Designing an antibody Fv against a DUF424 domain-containing protein

The chemical problem at this site is to serve two kinds of surface at once. The target, a DUF424 domain-containing protein from the TACK group, sets lysine, arginine and glutamate side chains close to exposed aliphatic and aromatic ones. A binder must pair the charges while covering the greasy patches. The structures and changes in binding described here all come from computation, with nothing measured.

Target sequence: MNSWIRGKDLLVAVCDADILGKTFREGRLKIEVKESFYGGKLVSLEEALAALKEASIGNIVGKEIVKSAIEEGIIHKDAVIWIGGQPHAQFIKMFYW

Starting Fv: VH: EVQLVESGGGLVQPGGSLRLSCAASGFIFSIFYMSWVRQAPGKGLEWVSLIDDDGETDYADSVKGRFIISRDNSKNTLYLQMNSLRAEDTAVYYCARGLVPYIFDVWGQGTTVTVSS VL: DIQLTQSPSFLSASVGDRVTITCRASQGNIKSLAWYQQKPGKAPKLLIYGISLLLSGVPSRFSGSGSGTEFKLTISSLQPEDFATYYCQQIYPDEPTTFGQGTRLEIK

Here is the predicted structure of the unmutated complex.
Amino acid sequence: MNSWIRGKDLLVAVCDADILGKTFREGRLKIEVKESFYGGKLVSLEEALAALKEASIGNIVGKEIVKSAIEEGIIHKDAVIWIGGQPHAQFIKMFYW
Amino acid sequence: EVQLVESGGGLVQPGGSLRLSCAASGFIFSIFYMSWVRQAPGKGLEWVSLIDDDGETDYADSVKGRFIISRDNSKNTLYLQMNSLRAEDTAVYYCARGLVPYIFDVWGQGTTVTVSS
Amino acid sequence: DIQLTQSPSFLSASVGDRVTITCRASQGNIKSLAWYQQKPGKAPKLLIYGISLLLSGVPSRFSGSGSGTEFKLTISSLQPEDFATYYCQQIYPDEPTTFGQGTRLEIK
């Protein structure tokens, strides 16, 4: 899990531990589970969900974290895109419109 | 606030070249996908190119081999080098930030490119 | 390429009307669909992503729905500021992302 703060925005990036550093492809679509973006801190599922609840921007990859984020109401199932057998979702809570 | 500001548009002859720039501010530029999307006069939107945070690129077939997308994360700037320009490249070119690859949540105001003899 | 066909291409409606814009894909199994609003002389704005999810700050009168090859944008009670052109956009694994041709909405 990694996080970034810029101004009022908190971005949290989470992936399942077993897919960190891997790449999943389907045609032109790619999920690259980069350590520089998703790595950093190994945390429990509960800690990851708590961080995502505080995030203004969330980016998640992996069957376990995505399933749990849906169950916790953090993301909607329709926000999930499946690429190469792995689910990916992103959300934004704060937007300047 | 999040802003994208394009520049470098202008009038150019067919076969010519032009370099567009997009200055980003108000967000961590280096971790986002960035894209160019264009709109010909009176027409719809057309995706042109995308670059990920590591500099890997994708292109529409209509521009592949002629256009080069790039980024300089130290300057928070996205670029589009347009070579071998054609009349059909005439458009407003928008800089866009990707929420995920290919879905664009922040857009610049656009810069106009006119390719005419 | 995946062709997205919007219907109608042009729509004139009154304030307070319920408006529905349809986007049909030439192939099924798209991964995601988005809707954008563009006012004259302005850049597009993202309204909806993931078929049905409103971007934060988008008025709740906008909604998205659909599956397979047919997707809809609905405005439940049209307001004067909704005068714009609306575009759908698809994400598909084997083809470049494409936009629909647009639907121009005018207020009577």

The prefixes H: and L: mark the antibody's heavy and light chains, and unprefixed residues belong to the target. Numbering is sequential along each chain. Each candidate is made from, and compared with, the best design so far, which we call the parent sequence.

1. H:I31L leaves predicted affinity essentially unchanged. In CDR-H1, the isoleucine lies against L11 and F37, whereas leucine touches W4 and F37. Elsewhere, H:F27 loses a backbone hydrogen bond to R6, and L:S56 picks up contact with K93. The exchanges appear to balance, and we keep the parent sequence.

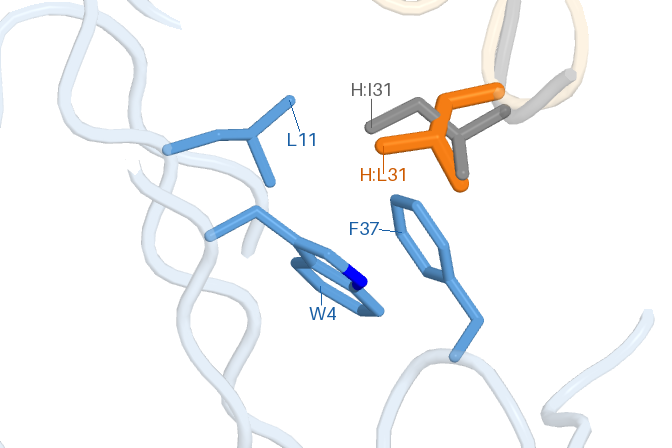
H:I31L beside W4, L11 and F37, with the old side chain in gray, the new one in orange and target residues in blue. The close-ups each come from a single predicted structure, whose polar contacts are dashed; the discussion ignores those that don't recur across predictions.

2. L:K31F + L:L53N is far inferior by the score. The CDR-L1 lysine forms a salt bridge with E26, rests on L29 and hydrogen-bonds to the W82 backbone, while the CDR-L2 leucine covers H76 and A79. The candidate cannot be placed reliably on the target, so its contacts are unknown. Removing a charge pair and making a nonpolar contact polar could both hurt, but we cannot divide the blame.

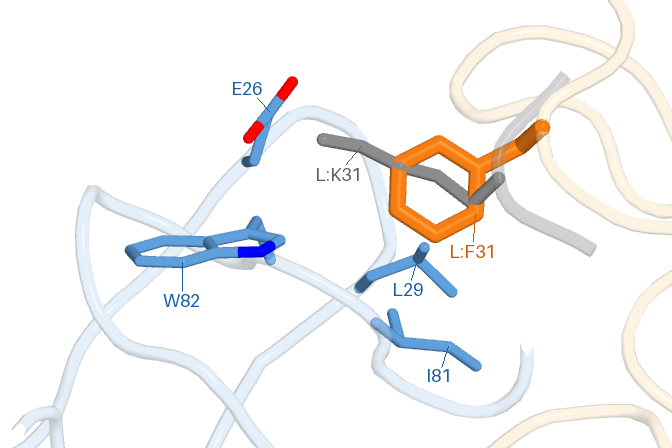
L:K31F with E26, L29, I81 and W82.

3. L:L55W scores about level with the parent sequence. This CDR-L2 position trades leucine's contact with F95 for tryptophan's with M94. The large ring seems merely to find a different nonpolar neighbour, and it is not retained.

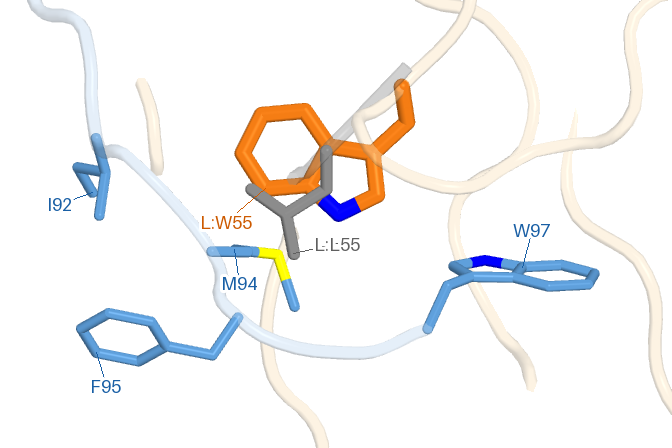
L:L55W near I92, M94, F95 and W97.

4. H:V100H + L:L53V is expected to enhance affinity. In CDR-H3, valine simply leans on Q90. Histidine hydrogen-bonds to H88 and the K30 backbone, lies against H88, and makes a hydrogen bond to Q90 through its own backbone. In CDR-L2, the smaller valine keeps H76 and A79 and adds D78. Some contacts elsewhere are lost, including that of L:L55 with F95. The new polar bonds are a plausible source of the gain, though this candidate cannot separate the substitutions. Both enter the parent sequence.

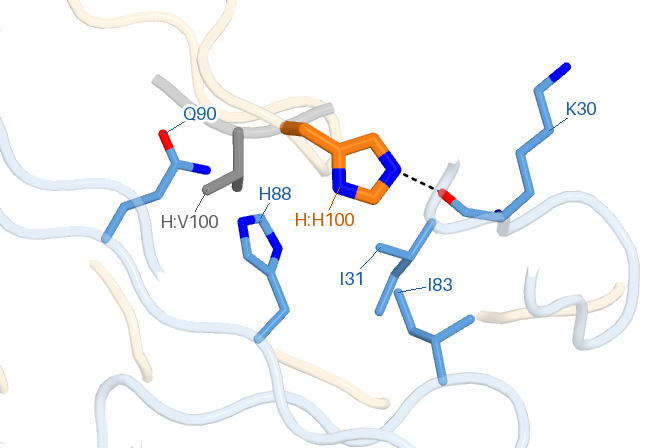
H:V100H among the target's K30, I83, H88 and Q90.

5. With H:E56P, predicted affinity falls. The CDR-H2 glutamate pairs with K30, although it also sits near the like-charged E32. Proline hardly reaches K30. The salt bridge is probably worth more than the repulsion costs, though proline may also strain the loop. The glutamate stays.

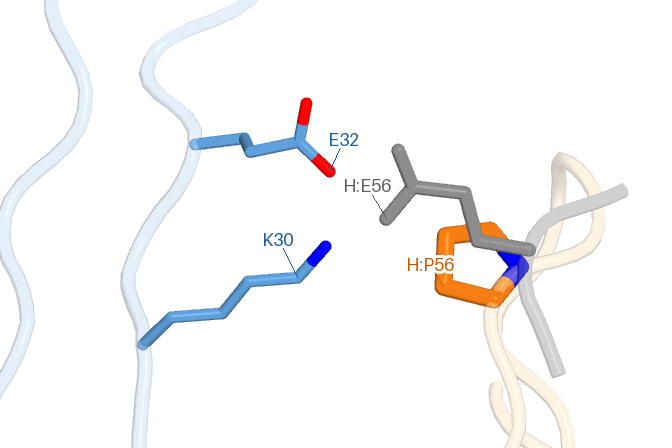
H:E56P next to K30 and E32.

6. H:L99P is inferior by the score. The CDR-H3 leucine rests on I92, and proline touches both I92 and Q90, while L:P93 loses contact with L29. Touching an extra residue is no guarantee of a better fit. Proline restricts the backbone and removes its amide hydrogen, which may not suit this loop position, so we keep leucine.

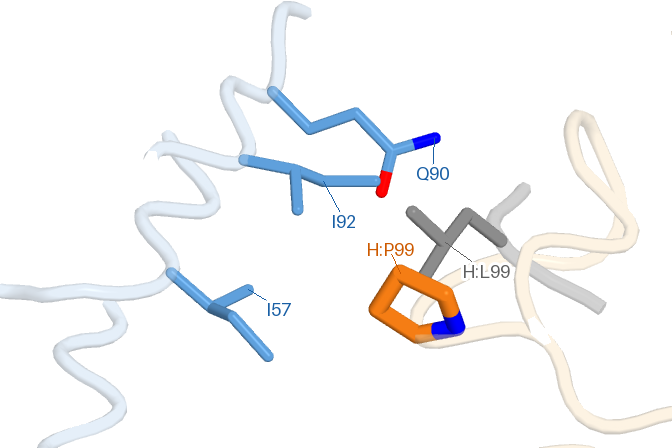
H:L99P with I57, Q90 and I92.

7. H:L99N + L:G50N is expected to reduce affinity sharply. H:N99 gives up the I92 contact and makes a backbone hydrogen bond to Q90. In CDR-L2, where glycine only grazes D78, asparagine bonds to the backbones of D78 and V80. Despite further gains elsewhere, H:I28 leaves W4, H:D54 stops packing against K34, and L:S32 leaves I81. The added hydrogen bonds apparently fail to repay the lost packing. Either substitution could be responsible, and neither is kept.

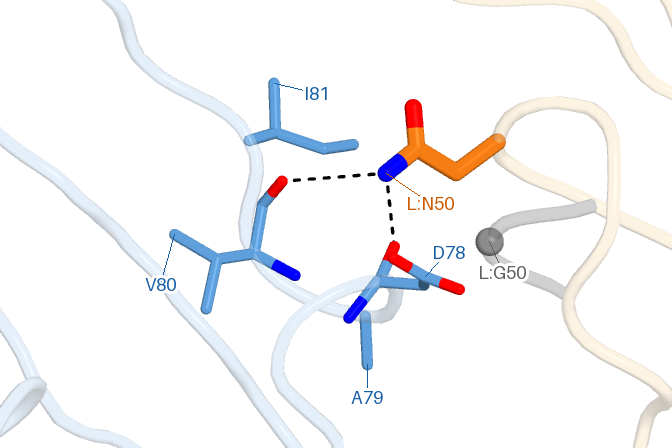
L:G50N alongside D78, A79, V80 and I81.

8. H:P101G comes out superior by the score. The CDR-H3 proline sits against I81, and glycine has no lasting contact with the target. However, H:F32 now reaches I57, and H:H100 meets F37. A reasonable inference is that a more flexible loop lets nearby side chains settle better. The glycine joins the parent sequence.

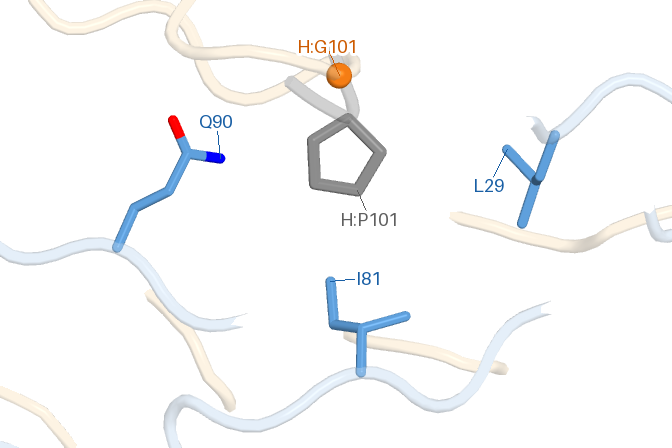
H:P101G near L29, I81 and Q90.

9. Reverting with H:H100V is expected to reduce affinity. In this parent sequence, histidine lies against F37 and holds a backbone hydrogen bond to Q90. Valine touches H88 and Q90 but keeps neither of those interactions, and H:F32 loses I57. L:Q37 gains contact with W97, evidently without compensating. This isolates the histidine as useful, at least beside H:G101, and it remains.

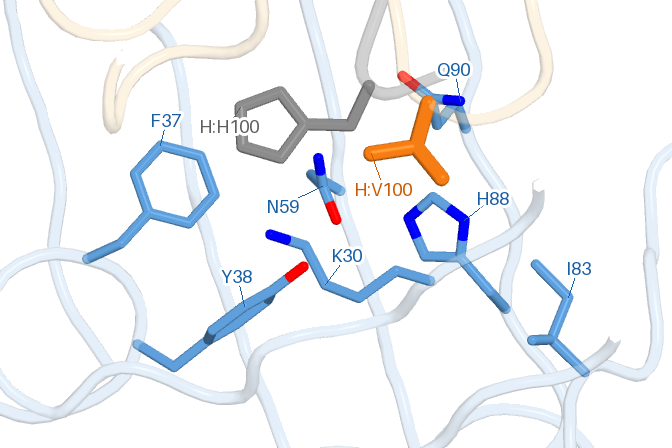
H:H100V amid F37, Y38, H88 and Q90.

10. H:I31L, applied to the current parent sequence, is superior by the score. Isoleucine and leucine both contact W4 and F37, so the contacts do not explain the gain. Leucine's different branching may fit these rings better now that CDR-H3 has changed. A substitution that was neutral in candidate 1 helps in this background, and we carry it forward.

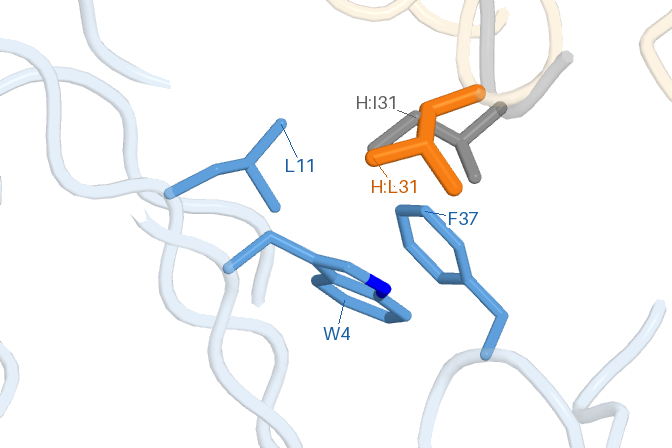
H:I31L with W4, L11 and F37.

11. For H:F32N, the predicted loss of affinity is large. The CDR-H1 phenylalanine spans L11 and I57, whereas asparagine makes no stable target contact. H:V2 also loses Y96, and H:D54 its packing against K34. A small amide is presumably a poor cover for an aliphatic patch, so the ring stays.

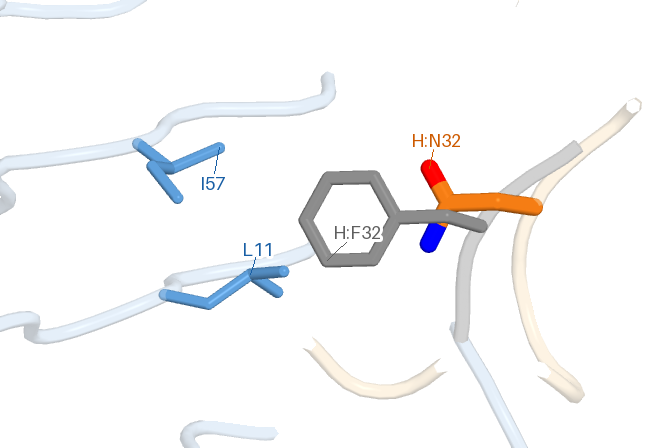
H:F32N beside L11 and I57.

12. H:D105H proves inferior by the score. Aspartate and histidine both touch I92 from CDR-H3, but L:K31 loses L29 and L:Y49 loses its hydrogen bond to the Q90 backbone. The cost may be indirect, with the bulkier ring disturbing how the light chain sits. We retain aspartate.

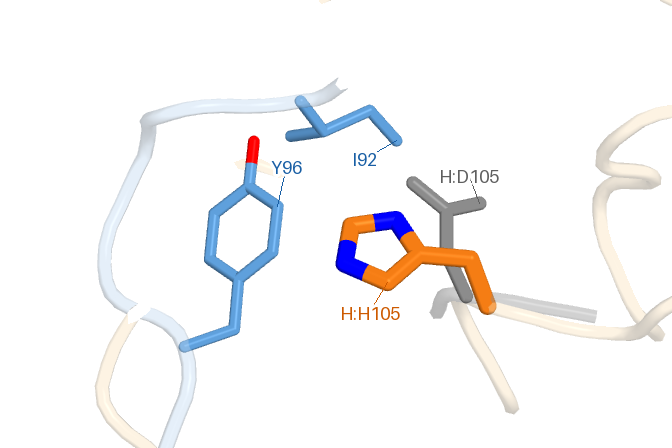
H:D105H near I92 and Y96.

13. H:L99M is expected to reduce affinity. Methionine touches Q90 and I92, just as leucine now does. H:H100 gains packing on Q90, but H:F32 loses I57. Since proline also fell short, nonpolar character alone seems insufficient, and leucine's shape may matter. The parent sequence stands.

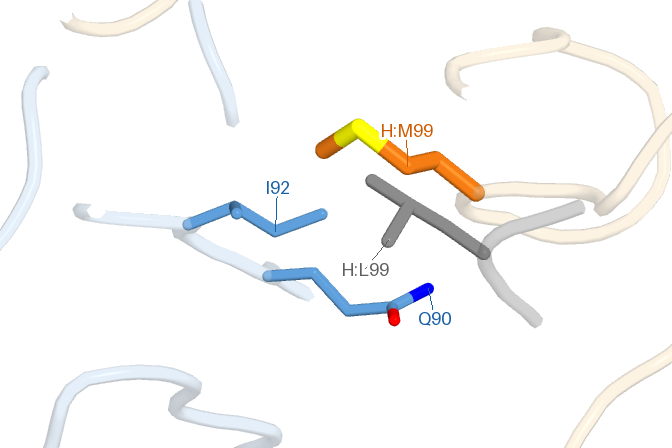
H:L99M with Q90 and I92.

14. L:L55I makes no appreciable difference to the score. Leucine now rests on I92, which isoleucine scarcely brushes. Together with the neutral tryptophan, this suggests that the exact packing here contributes little. Leucine stays.

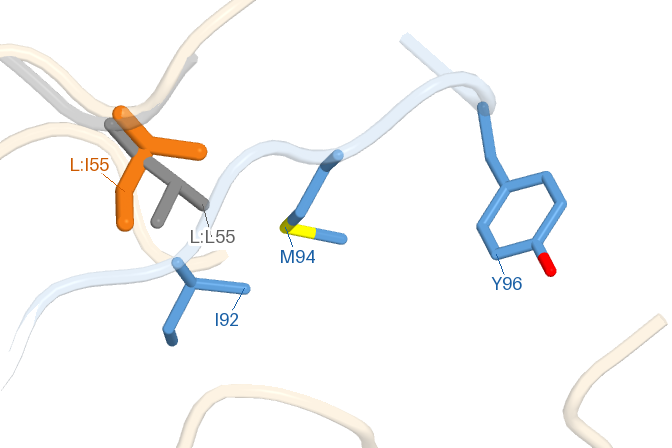
L:L55I near I92, M94 and Y96.

15. H:Y102F + L:K31H is inferior by the score. In CDR-H3, phenylalanine preserves tyrosine's contact with L29. L:H31 keeps lysine's contacts with L29, I81 and the W82 backbone but lacks the E26 salt bridge, and L:Y49 loses its bond to Q90. The missing charge is a likely cause, although the missing tyrosine hydroxyl may contribute. Neither substitution is kept.

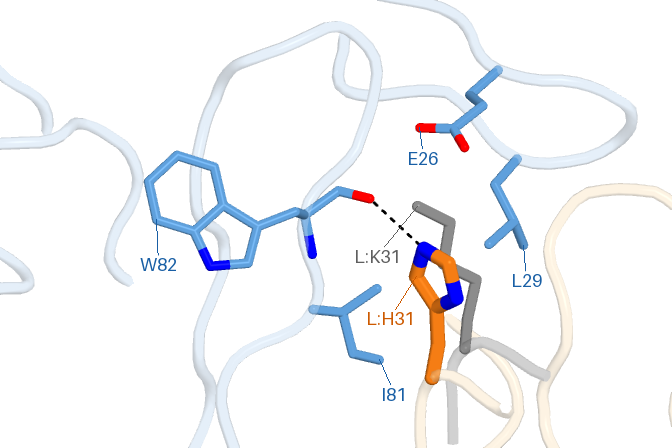
L:K31H with E26, L29, I81 and W82.

The best design overall is candidate 10, which carries H:I31L + H:V100H + H:P101G + L:L53V. It is far superior to the starting Fv by the score, and its interface is predicted with confidence.

Final Fv: VH: EVQLVESGGGLVQPGGSLRLSCAASGFIFSLFYMSWVRQAPGKGLEWVSLIDDDGETDYADSVKGRFIISRDNSKNTLYLQMNSLRAEDTAVYYCARGLHGYIFDVWGQGTTVTVSS VL: DIQLTQSPSFLSASVGDRVTITCRASQGNIKSLAWYQQKPGKAPKLLIYGISVLLSGVPSRFSGSGSGTEFKLTISSLQPEDFATYYCQQIYPDEPTTFGQGTRLEIK

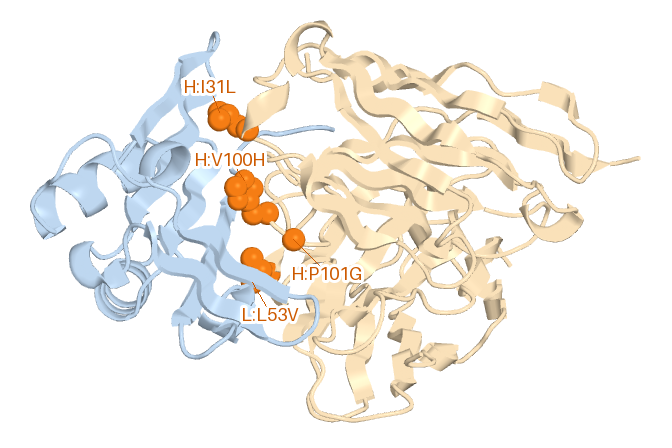
The final complex, with the target in pale blue, the binder in pale orange and the side chains that differ from the start as orange spheres.

So what does this target want? On the nonpolar surface, the predictions favor leucine at H:31 against W4 and F37, phenylalanine at H:32 over L11 and I57, and leucine at H:99 against Q90 and I92. In CDR-H3, they favor histidine at H:100, reaching F37 with its backbone bonded to Q90, followed by a flexible glycine. Aspartate is preferred to histidine at H:105. L:55 tolerates the nonpolar alternatives tried, while valine at L:53 is supported only as part of a pair.

For the charged surface, the modelled interface relies on an acidic CDR-H2 facing R28, K30 and K34, although only H:E56 is probed directly. L:K31 supplies the positive partner for E26, and both candidates lacking it do worse, each with another substitution present. The predictions argue against giving up these salt bridges, putting proline at H:56, H:99 or H:101, and exchanging hydrophobic cover for small polar side chains, even where new hydrogen bonds appear.